The target is a STAS/SEC14 domain-containing protein from Flammeovirgaceae.

Target sequence: MKILIAKTEFFEIYVDQELNRLYLANEGMWQSADALRIYVIEVKDSLSYMGSGFSLLLDNSHLLPMSQEVQRKIIFPVTAMIQQAGIGKTAVVLPEEDVAEIMVELNVSRLQKNDKEINSFSTFDEAEFWLDHEITI

Starting minibinder: MLSSERIEKEISFNQKIDEITDKLLEISNDPNVSPEEKKKVKEEARKIVEEVKKFLKDSDDGDIDPKIAEALIYGLTGEEFKIYEKLYN

The predicted pose of the binder on its target:
């Protein structure tokens, strides 16, 4: 059962400890690092519910292009923190907005070191299906 | 690949990504940019995505501290690395 950890106008965070899964849903235009500092705090708190090898569903479907300030001060630190926490599979739902989609793909490209344990999808349902199933390579 | 060579390559990619991200934001914010220029910037960005994927697929981690290696992979500079260290510790 998903449990709500945090909800703001920019993001929602849920955990499901039975699935050992973190759900992040990000939306809107993230322009100020000060306004989004709470995201770093809430993601860190949510990771305390996760066991080793946890999965992540990162839903960016409604995300708009982010400022470089937010990328550097919020997104990159959060990404590093998640990786250090022992992440297993990551499913990314790509933004519908064209420029945001490419910016997310640029960030995802940096993570491909882990034998393709990260994949991108057009929809939440495809992403969740991939995380739910043992898919042979 | 040597650890110093890998670090330099990762910094180079981070700079490429910073530069193309600025271009992407510019075309997103300017309604007068031609469709041809938008397409060119997007194609350049996607090419960079593929170059980074290929580099990481072909690389090993060498003997760099894993914490530092992750920071470099995620594009952290001195100030961003300081923020990362504070949040992680």

None of these binders has been made or tested, so every structure and binding effect here is a prediction.

Does I73→V/L87→T weaken binding of the starting design, our current lead? Yes, the prediction is much weaker. In the lead, the binder's I73 in helix 3 rests against target R110, while L87 in helix 4 touches target V40 and makes a backbone hydrogen bond to K44. The candidate cannot be placed reliably on the target. Both swaps remove hydrophobic surface, which may matter, but we cannot separate their effects.

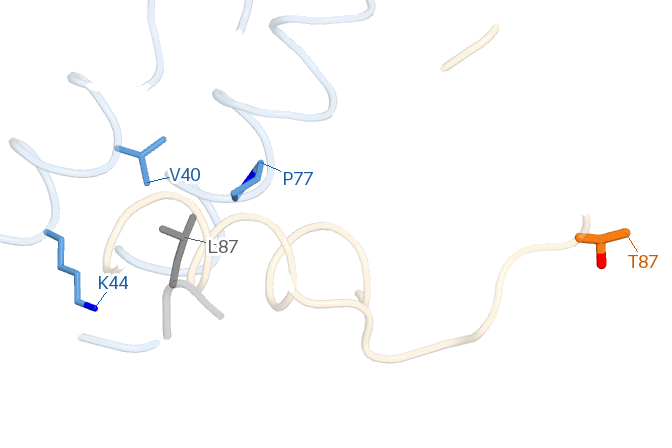
L87→T overlaid on the earlier pose near target V40, K44 and P77, with the old side chain gray, the new one orange and target residues blue. Each close-up shows one of several predicted models, with close polar atoms joined by dashes; the text goes by what most predictions agree on, which may be fewer bonds.

If I11→K were the only difference from the current lead, would binding stay the same? No, it is predicted to fall sharply. The binder's I11, in helix 1, has no consistent contact with the target, yet with lysine there no dependable complex emerges. The contacts do not explain this. Perhaps isoleucine supports the binder's own fold in a way a charged side chain cannot.

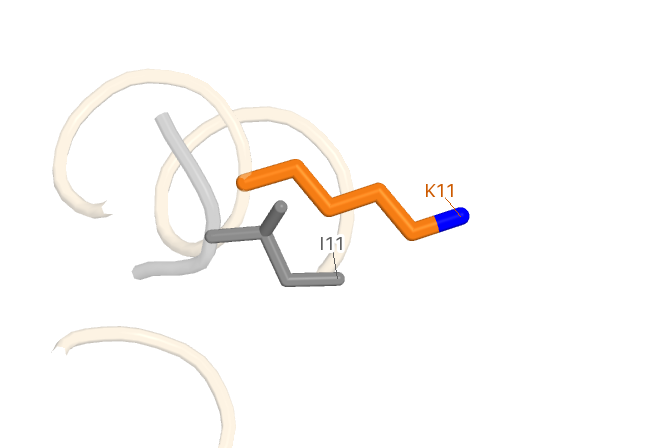
I11→K overlaid on the earlier pose, with no target residue near enough to draw.

How would you describe the impact of D18→H/L24→F? Strongly negative, by prediction. In helix 1, the binder's D18 forms a salt bridge with target R72 and a backbone hydrogen bond with Q68, and L24 lies against target V99 and I102. After the swaps, the binding geometry is uncertain. Histidine gives up the negative charge that suits R72, and phenylalanine may crowd the hydrophobic patch; either could be responsible.

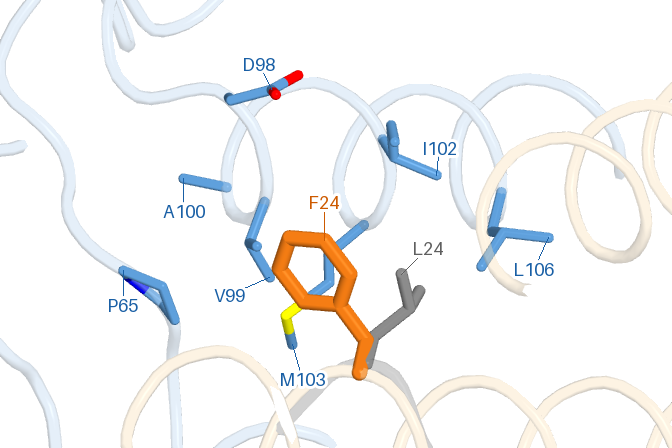
L24→F overlaid on the earlier pose near target V99, I102, M103 and L106.

Rank R6→D against the current lead: which binds more strongly? The lead does, according to the prediction. The binder's R6, early in helix 1, sits near target K113, so replacing one of two neighbouring positive charges with a negative one sounds helpful. Yet the aspartate candidate has no trustworthy placement on the target. Simple charge pairing does not account for this result.

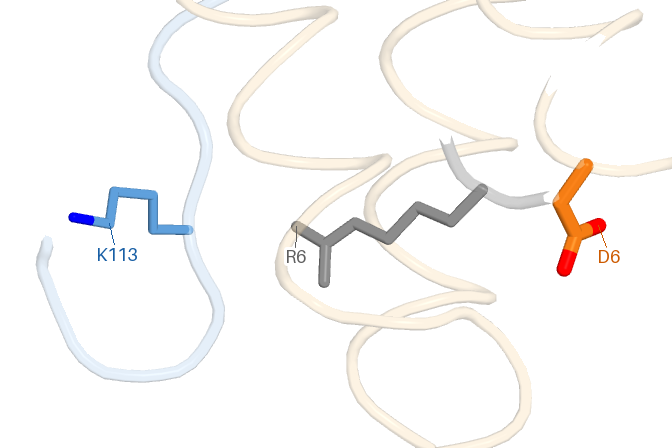
R6→D beside target K113.

What's the verdict on V49→Y? Unfavourable, with far weaker predicted binding. The binder's V49, in helix 2, fits against target E105 and L106. With tyrosine, the model finds no convincing way to dock the binder. A likely inference is that a large ring has too little room where these helices meet.

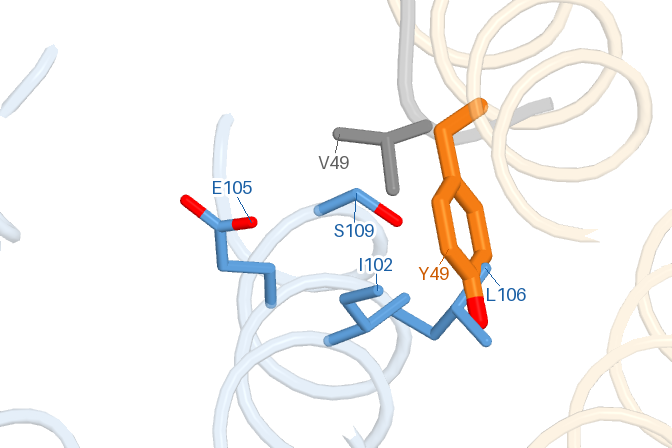
V49→Y overlaid on the earlier pose near target I102, E105, L106 and S109.

Does A69→Q make this a weaker binder? No, it is predicted to be a much stronger one, and it becomes the current lead. The binder's A69, in helix 3, has no lasting target contact, and glutamine only grazes target N114. The larger changes are nearby: binder L72 gains a backbone hydrogen bond to target R110, I73 gains contact with target T79 and A80, and Y74 now lies against target P77 and A80. Binder K42 loses its packing against target D98. The benefit may therefore be indirect, with glutamine helping helix 3 settle differently on the target.

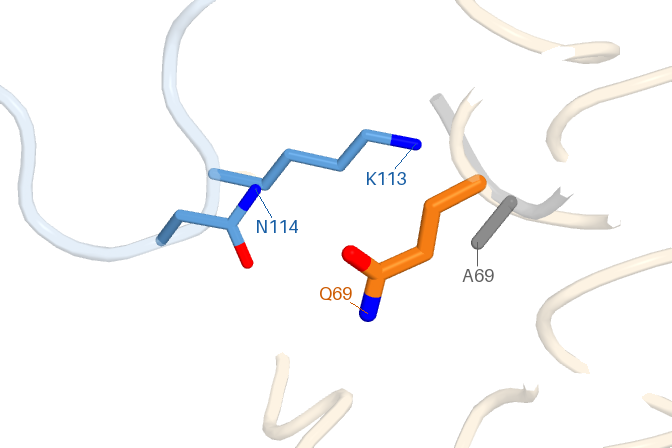
A69→Q near target K113 and N114.

With V49→I/V52→Y added to this new lead, would binding remain the same? No, expect a large decrease. In the binder's helix 2, I49 keeps valine's contact with target L106 but loses E105, while Y52 reaches target R110 as well as S109. Binder K42 regains its packing against target D98. However, binder I20 and I48 both come away from target L106, and L56 leaves target R110. The added bulk may prop the helices apart, though we cannot assign that to one swap.

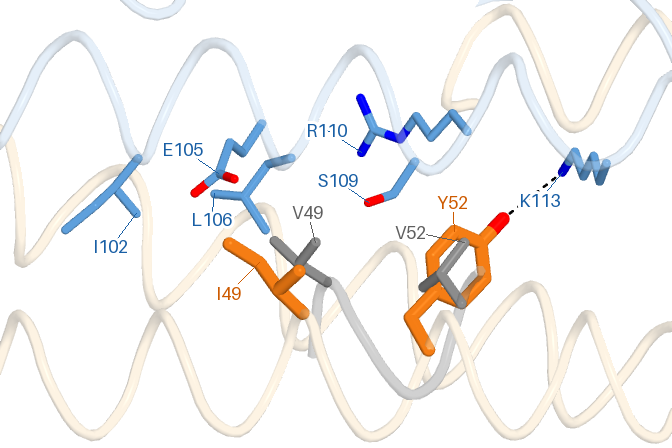
V49→I/V52→Y facing target E105, L106, S109 and R110.

What impact would you expect from I17→Y/Y74→F? A large negative one, most likely. In the binder's helix 1, Y17 retains isoleucine's contacts with target L106 and R110 and adds a hydrogen bond to S109. In helix 3, F74 keeps target A80 but loses P77. Meanwhile binder I48, V49 and V52 lose target L106, E105 and S109, respectively. The new hydrogen bond, and a new contact between binder I27 and target V99, seem poor compensation for loosening helix 2.

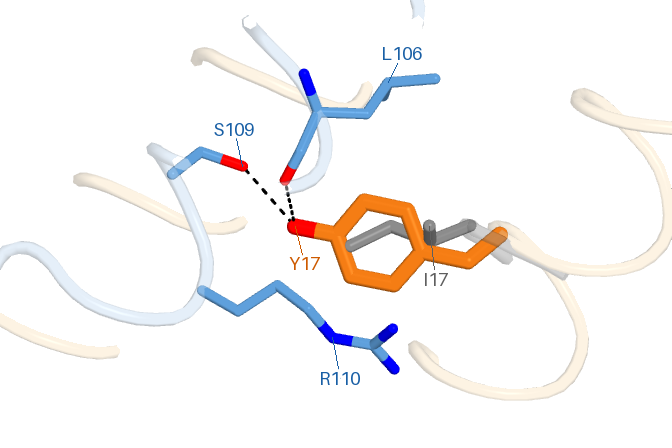
I17→Y near target L106, S109 and R110.

Which binds more strongly, I73→Q or the current lead? The lead, in the computed comparison. The binder's I73 nestles against target T79, A80 and Q83 and makes a backbone hydrogen bond to R110. Glutamine merely brushes target R110 and L111, and binder L72 also loses its backbone bond to R110. A new salt bridge from binder D61 to target K113 does not make up the difference. This site appears to prefer isoleucine's branched hydrocarbon to a polar amide.

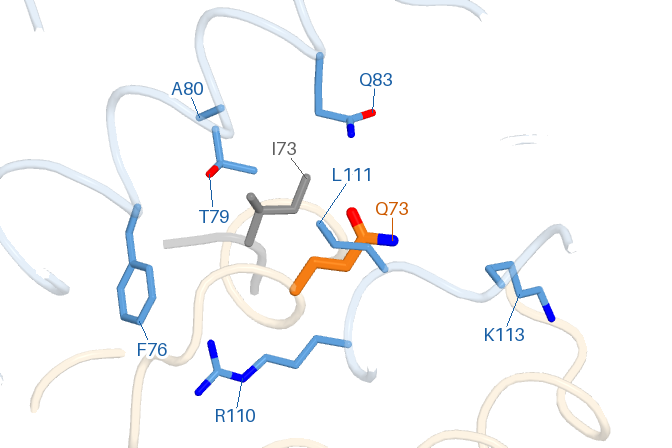
I73→Q among target T79, A80, Q83, R110 and L111.

And the verdict on T21→Q/Y74→F? Unfavourable: predicted binding weakens. The binder's T21, in helix 1, touches target Q68. Glutamine extends to M103 and L106 too, and hydrogen bonds with target Q71, N107 and the backbone of M103. Binder F74 adds target F76 to P77 and A80. But binder L25 shifts from target M103 to P65, K53 leaves target S109, and L72 loses its backbone bond to target R110. Richer contacts at the swapped positions can evidently come with losses elsewhere, and neither swap is isolated here.

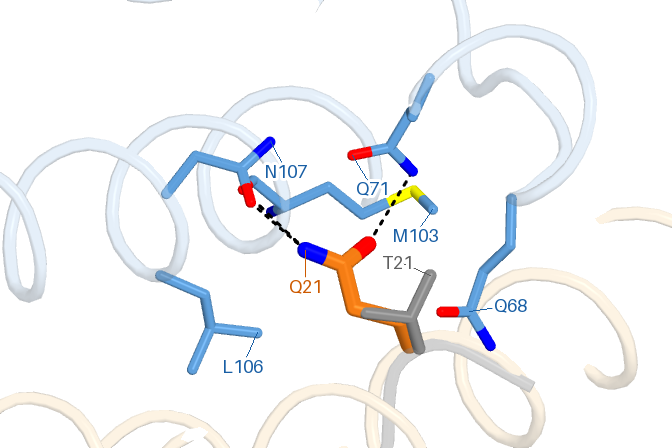
T21→Q near target Q68, Q71, M103, L106 and N107.

Does E10→W weaken the binder? Yes, it is modelled as weaker. The binder's E10, in helix 1, forms a salt bridge with target K113, whereas tryptophan finds no regular partner. Binder Y74 picks up target F76, but L72 and I73 lose their backbone bonds to target R110, and K53 loses target S109. The charge pair may help hold this end of the interface in position.

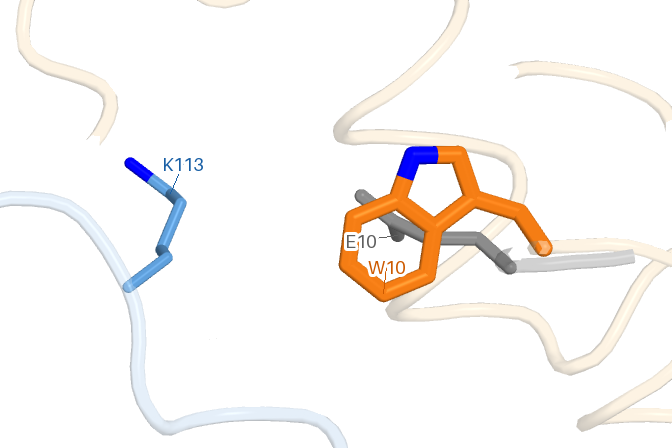
E10→W beside target K113.

If L24→I/D61→Y were the only changes to the current lead, would binding hold steady? No, it is expected to drop steeply. The binder's L24 contacts target V99 and I102, while D61, in a loop, only skims target K113. The candidate yields no reliable complex to inspect. Isoleucine branches closer to the backbone than leucine and may fit the patch less well, but replacing the loop's charge with a ring could also contribute.

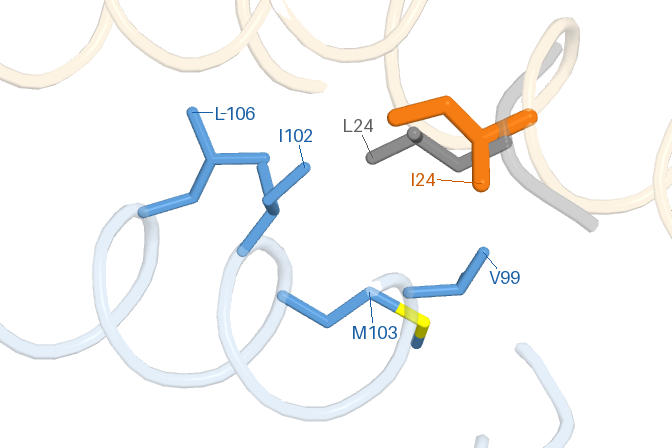
L24→I overlaid on the earlier pose near target V99, I102, M103 and L106.

How would you describe the effect of I48→L/V49→K? Negative, the prediction says. In the lead, both of these helix 2 residues touch target L106, and V49 also meets E105. The candidate binds in a different pose: binder L48 and K49 lie against target I102, with K49 also forming salt bridges to target D98 and E101. Lysine suits those acidic residues, but both positions have left L106, which seems to be a poor exchange.

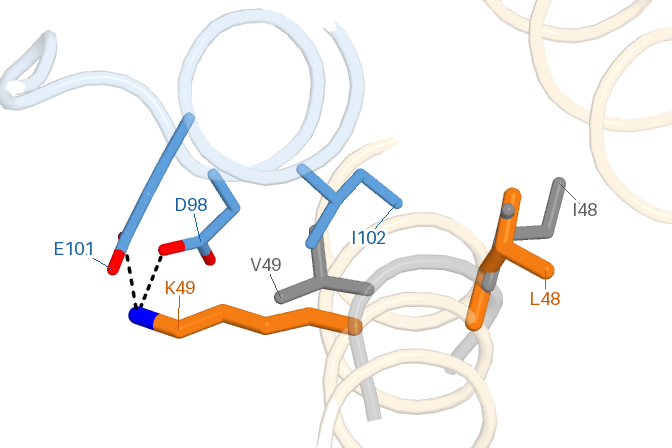
I48→L/V49→K near target D98, E101 and I102, with the old binder overlaid on the new pose.

Rank L24→V/L72→M against the current lead: which comes out ahead? The lead, by a wide predicted margin. Binder L24 covers target V99 and I102, and L72 makes its backbone bond to target R110. Where the candidate would sit is unclear. Valine shortens the reach of position 24, and methionine, although it has the same backbone, could alter how helix 3 sits. Every replacement of L24 so far has fared badly, but always alongside another swap.

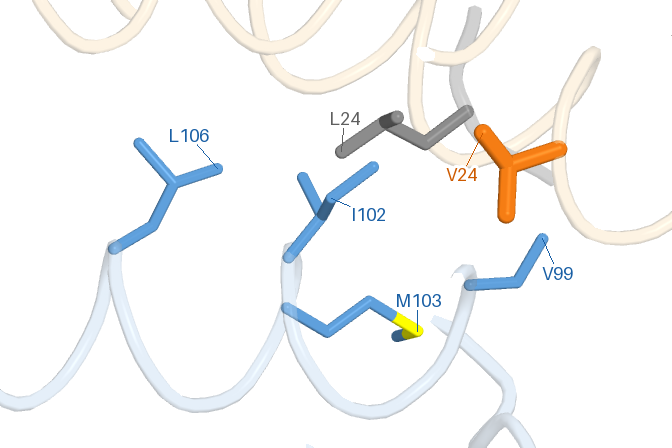
L24→V near target V99, I102, M103 and L106.

What's your verdict on R6→K/G75→E? Unfavourable, with a large predicted loss of binding. Binder R6 makes only glancing contact with target K113, as does the loop residue G75 with target F76 and R110. The candidate has no well-defined bound arrangement. Lysine preserves the charge at position 6, while glutamate adds bulk and restricts the backbone just after helix 3. That makes the loss of glycine a plausible cause, though an unproven one.

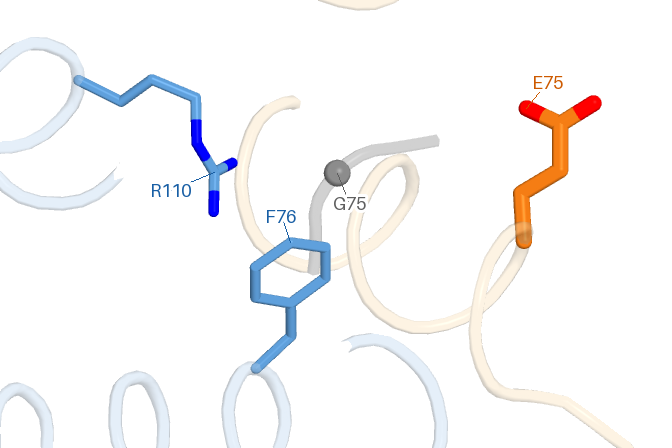
G75→E overlaid on the earlier pose near target F76 and R110.

Does G62→T/Y74→L give us a weaker binder? No, a stronger one by prediction, and both swaps are carried into the current lead. Binder position 62, in a loop, makes no sustained target contact as either glycine or threonine. At position 74, tyrosine touches target P77 and A80, while leucine keeps only P77. The contacts alone do not explain the gain. A smaller hydrophobic side chain may fit more comfortably, or threonine may steady the loop.

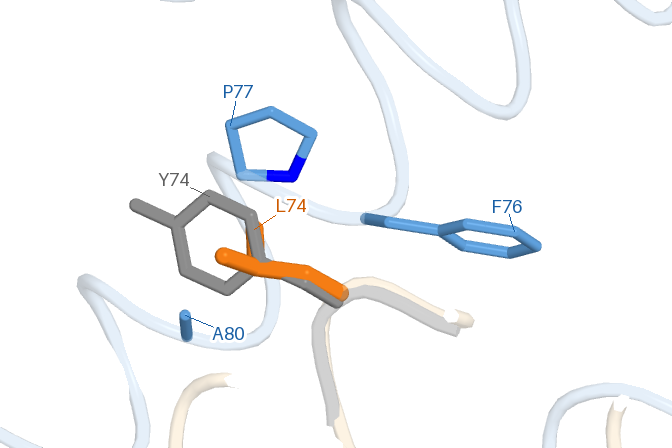
Y74→L near target F76, P77 and A80.

If R6→Y/I73→Q were all that differed from this lead, would binding be unchanged? No, it is predicted to decrease. Binder R6 has no persistent target contact here, and tyrosine adds a hydrogen bond to target K113. Binder Q73 keeps the backbone bond to target R110 but gives up isoleucine's fit against T79, A80 and Q83. Binder S59 and Q69 also gain contact with K113, while E10 loses its salt bridge to it and N14 loses its hydrogen bond to R110. Since I73→Q alone hurt an earlier lead, it probably contributes again.

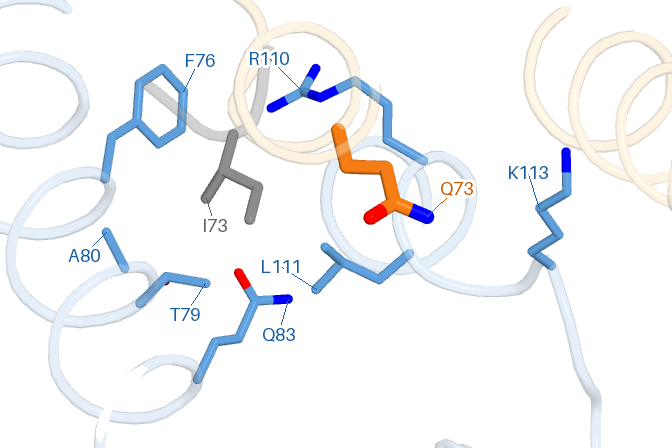
R6→Y/I73→Q, shown at position 73 among target T79, A80, Q83 and R110.

The best design overall carries G62→T/A69→Q/Y74→L. It is predicted to bind far better than the starting design, and its interface is modelled with confidence.

Final sequence: MLSSERIEKEISFNQKIDEITDKLLEISNDPNVSPEEKKKVKEEARKIVEEVKKFLKDSDDTDIDPKIQEALILGLTGEEFKIYEKLYN

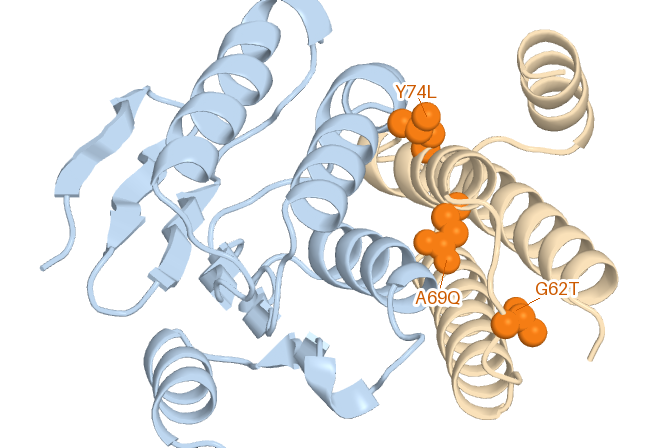
The whole final complex, with the target pale blue, the binder pale orange and side chains that differ from the start as orange spheres.

So what does this target want from a binder? The predictions favour close hydrophobic coverage of the target helix bearing V99, I102, M103, L106 and S109. Binder I17, I20, L24, L25, I48, V49 and V52 supply it with aliphatic side chains, and a compact one seems especially important at position 49. In helix 3, they favour isoleucine at 73 against target T79, A80 and Q83, with backbone bonds from binder L72 and I73 to target R110. Glutamine at 69 is the clearest single gain, while leucine at 74 and threonine at 62 are supported only as a pair.

Around this core, the modelled interface matches charges: binder E10 with target K113, D18 with R72, K42 with D98, and R46 with E101 and E105. Binder N14 hydrogen bonds to target R110, and D18 and D22 to target Q68. The predictions argue against crowding the core with aromatic rings, putting a polar amide at 73, or trading established contacts for new hydrogen bonds. They also caution against treating a residue such as binder I11 as free to change simply because it does not touch the target.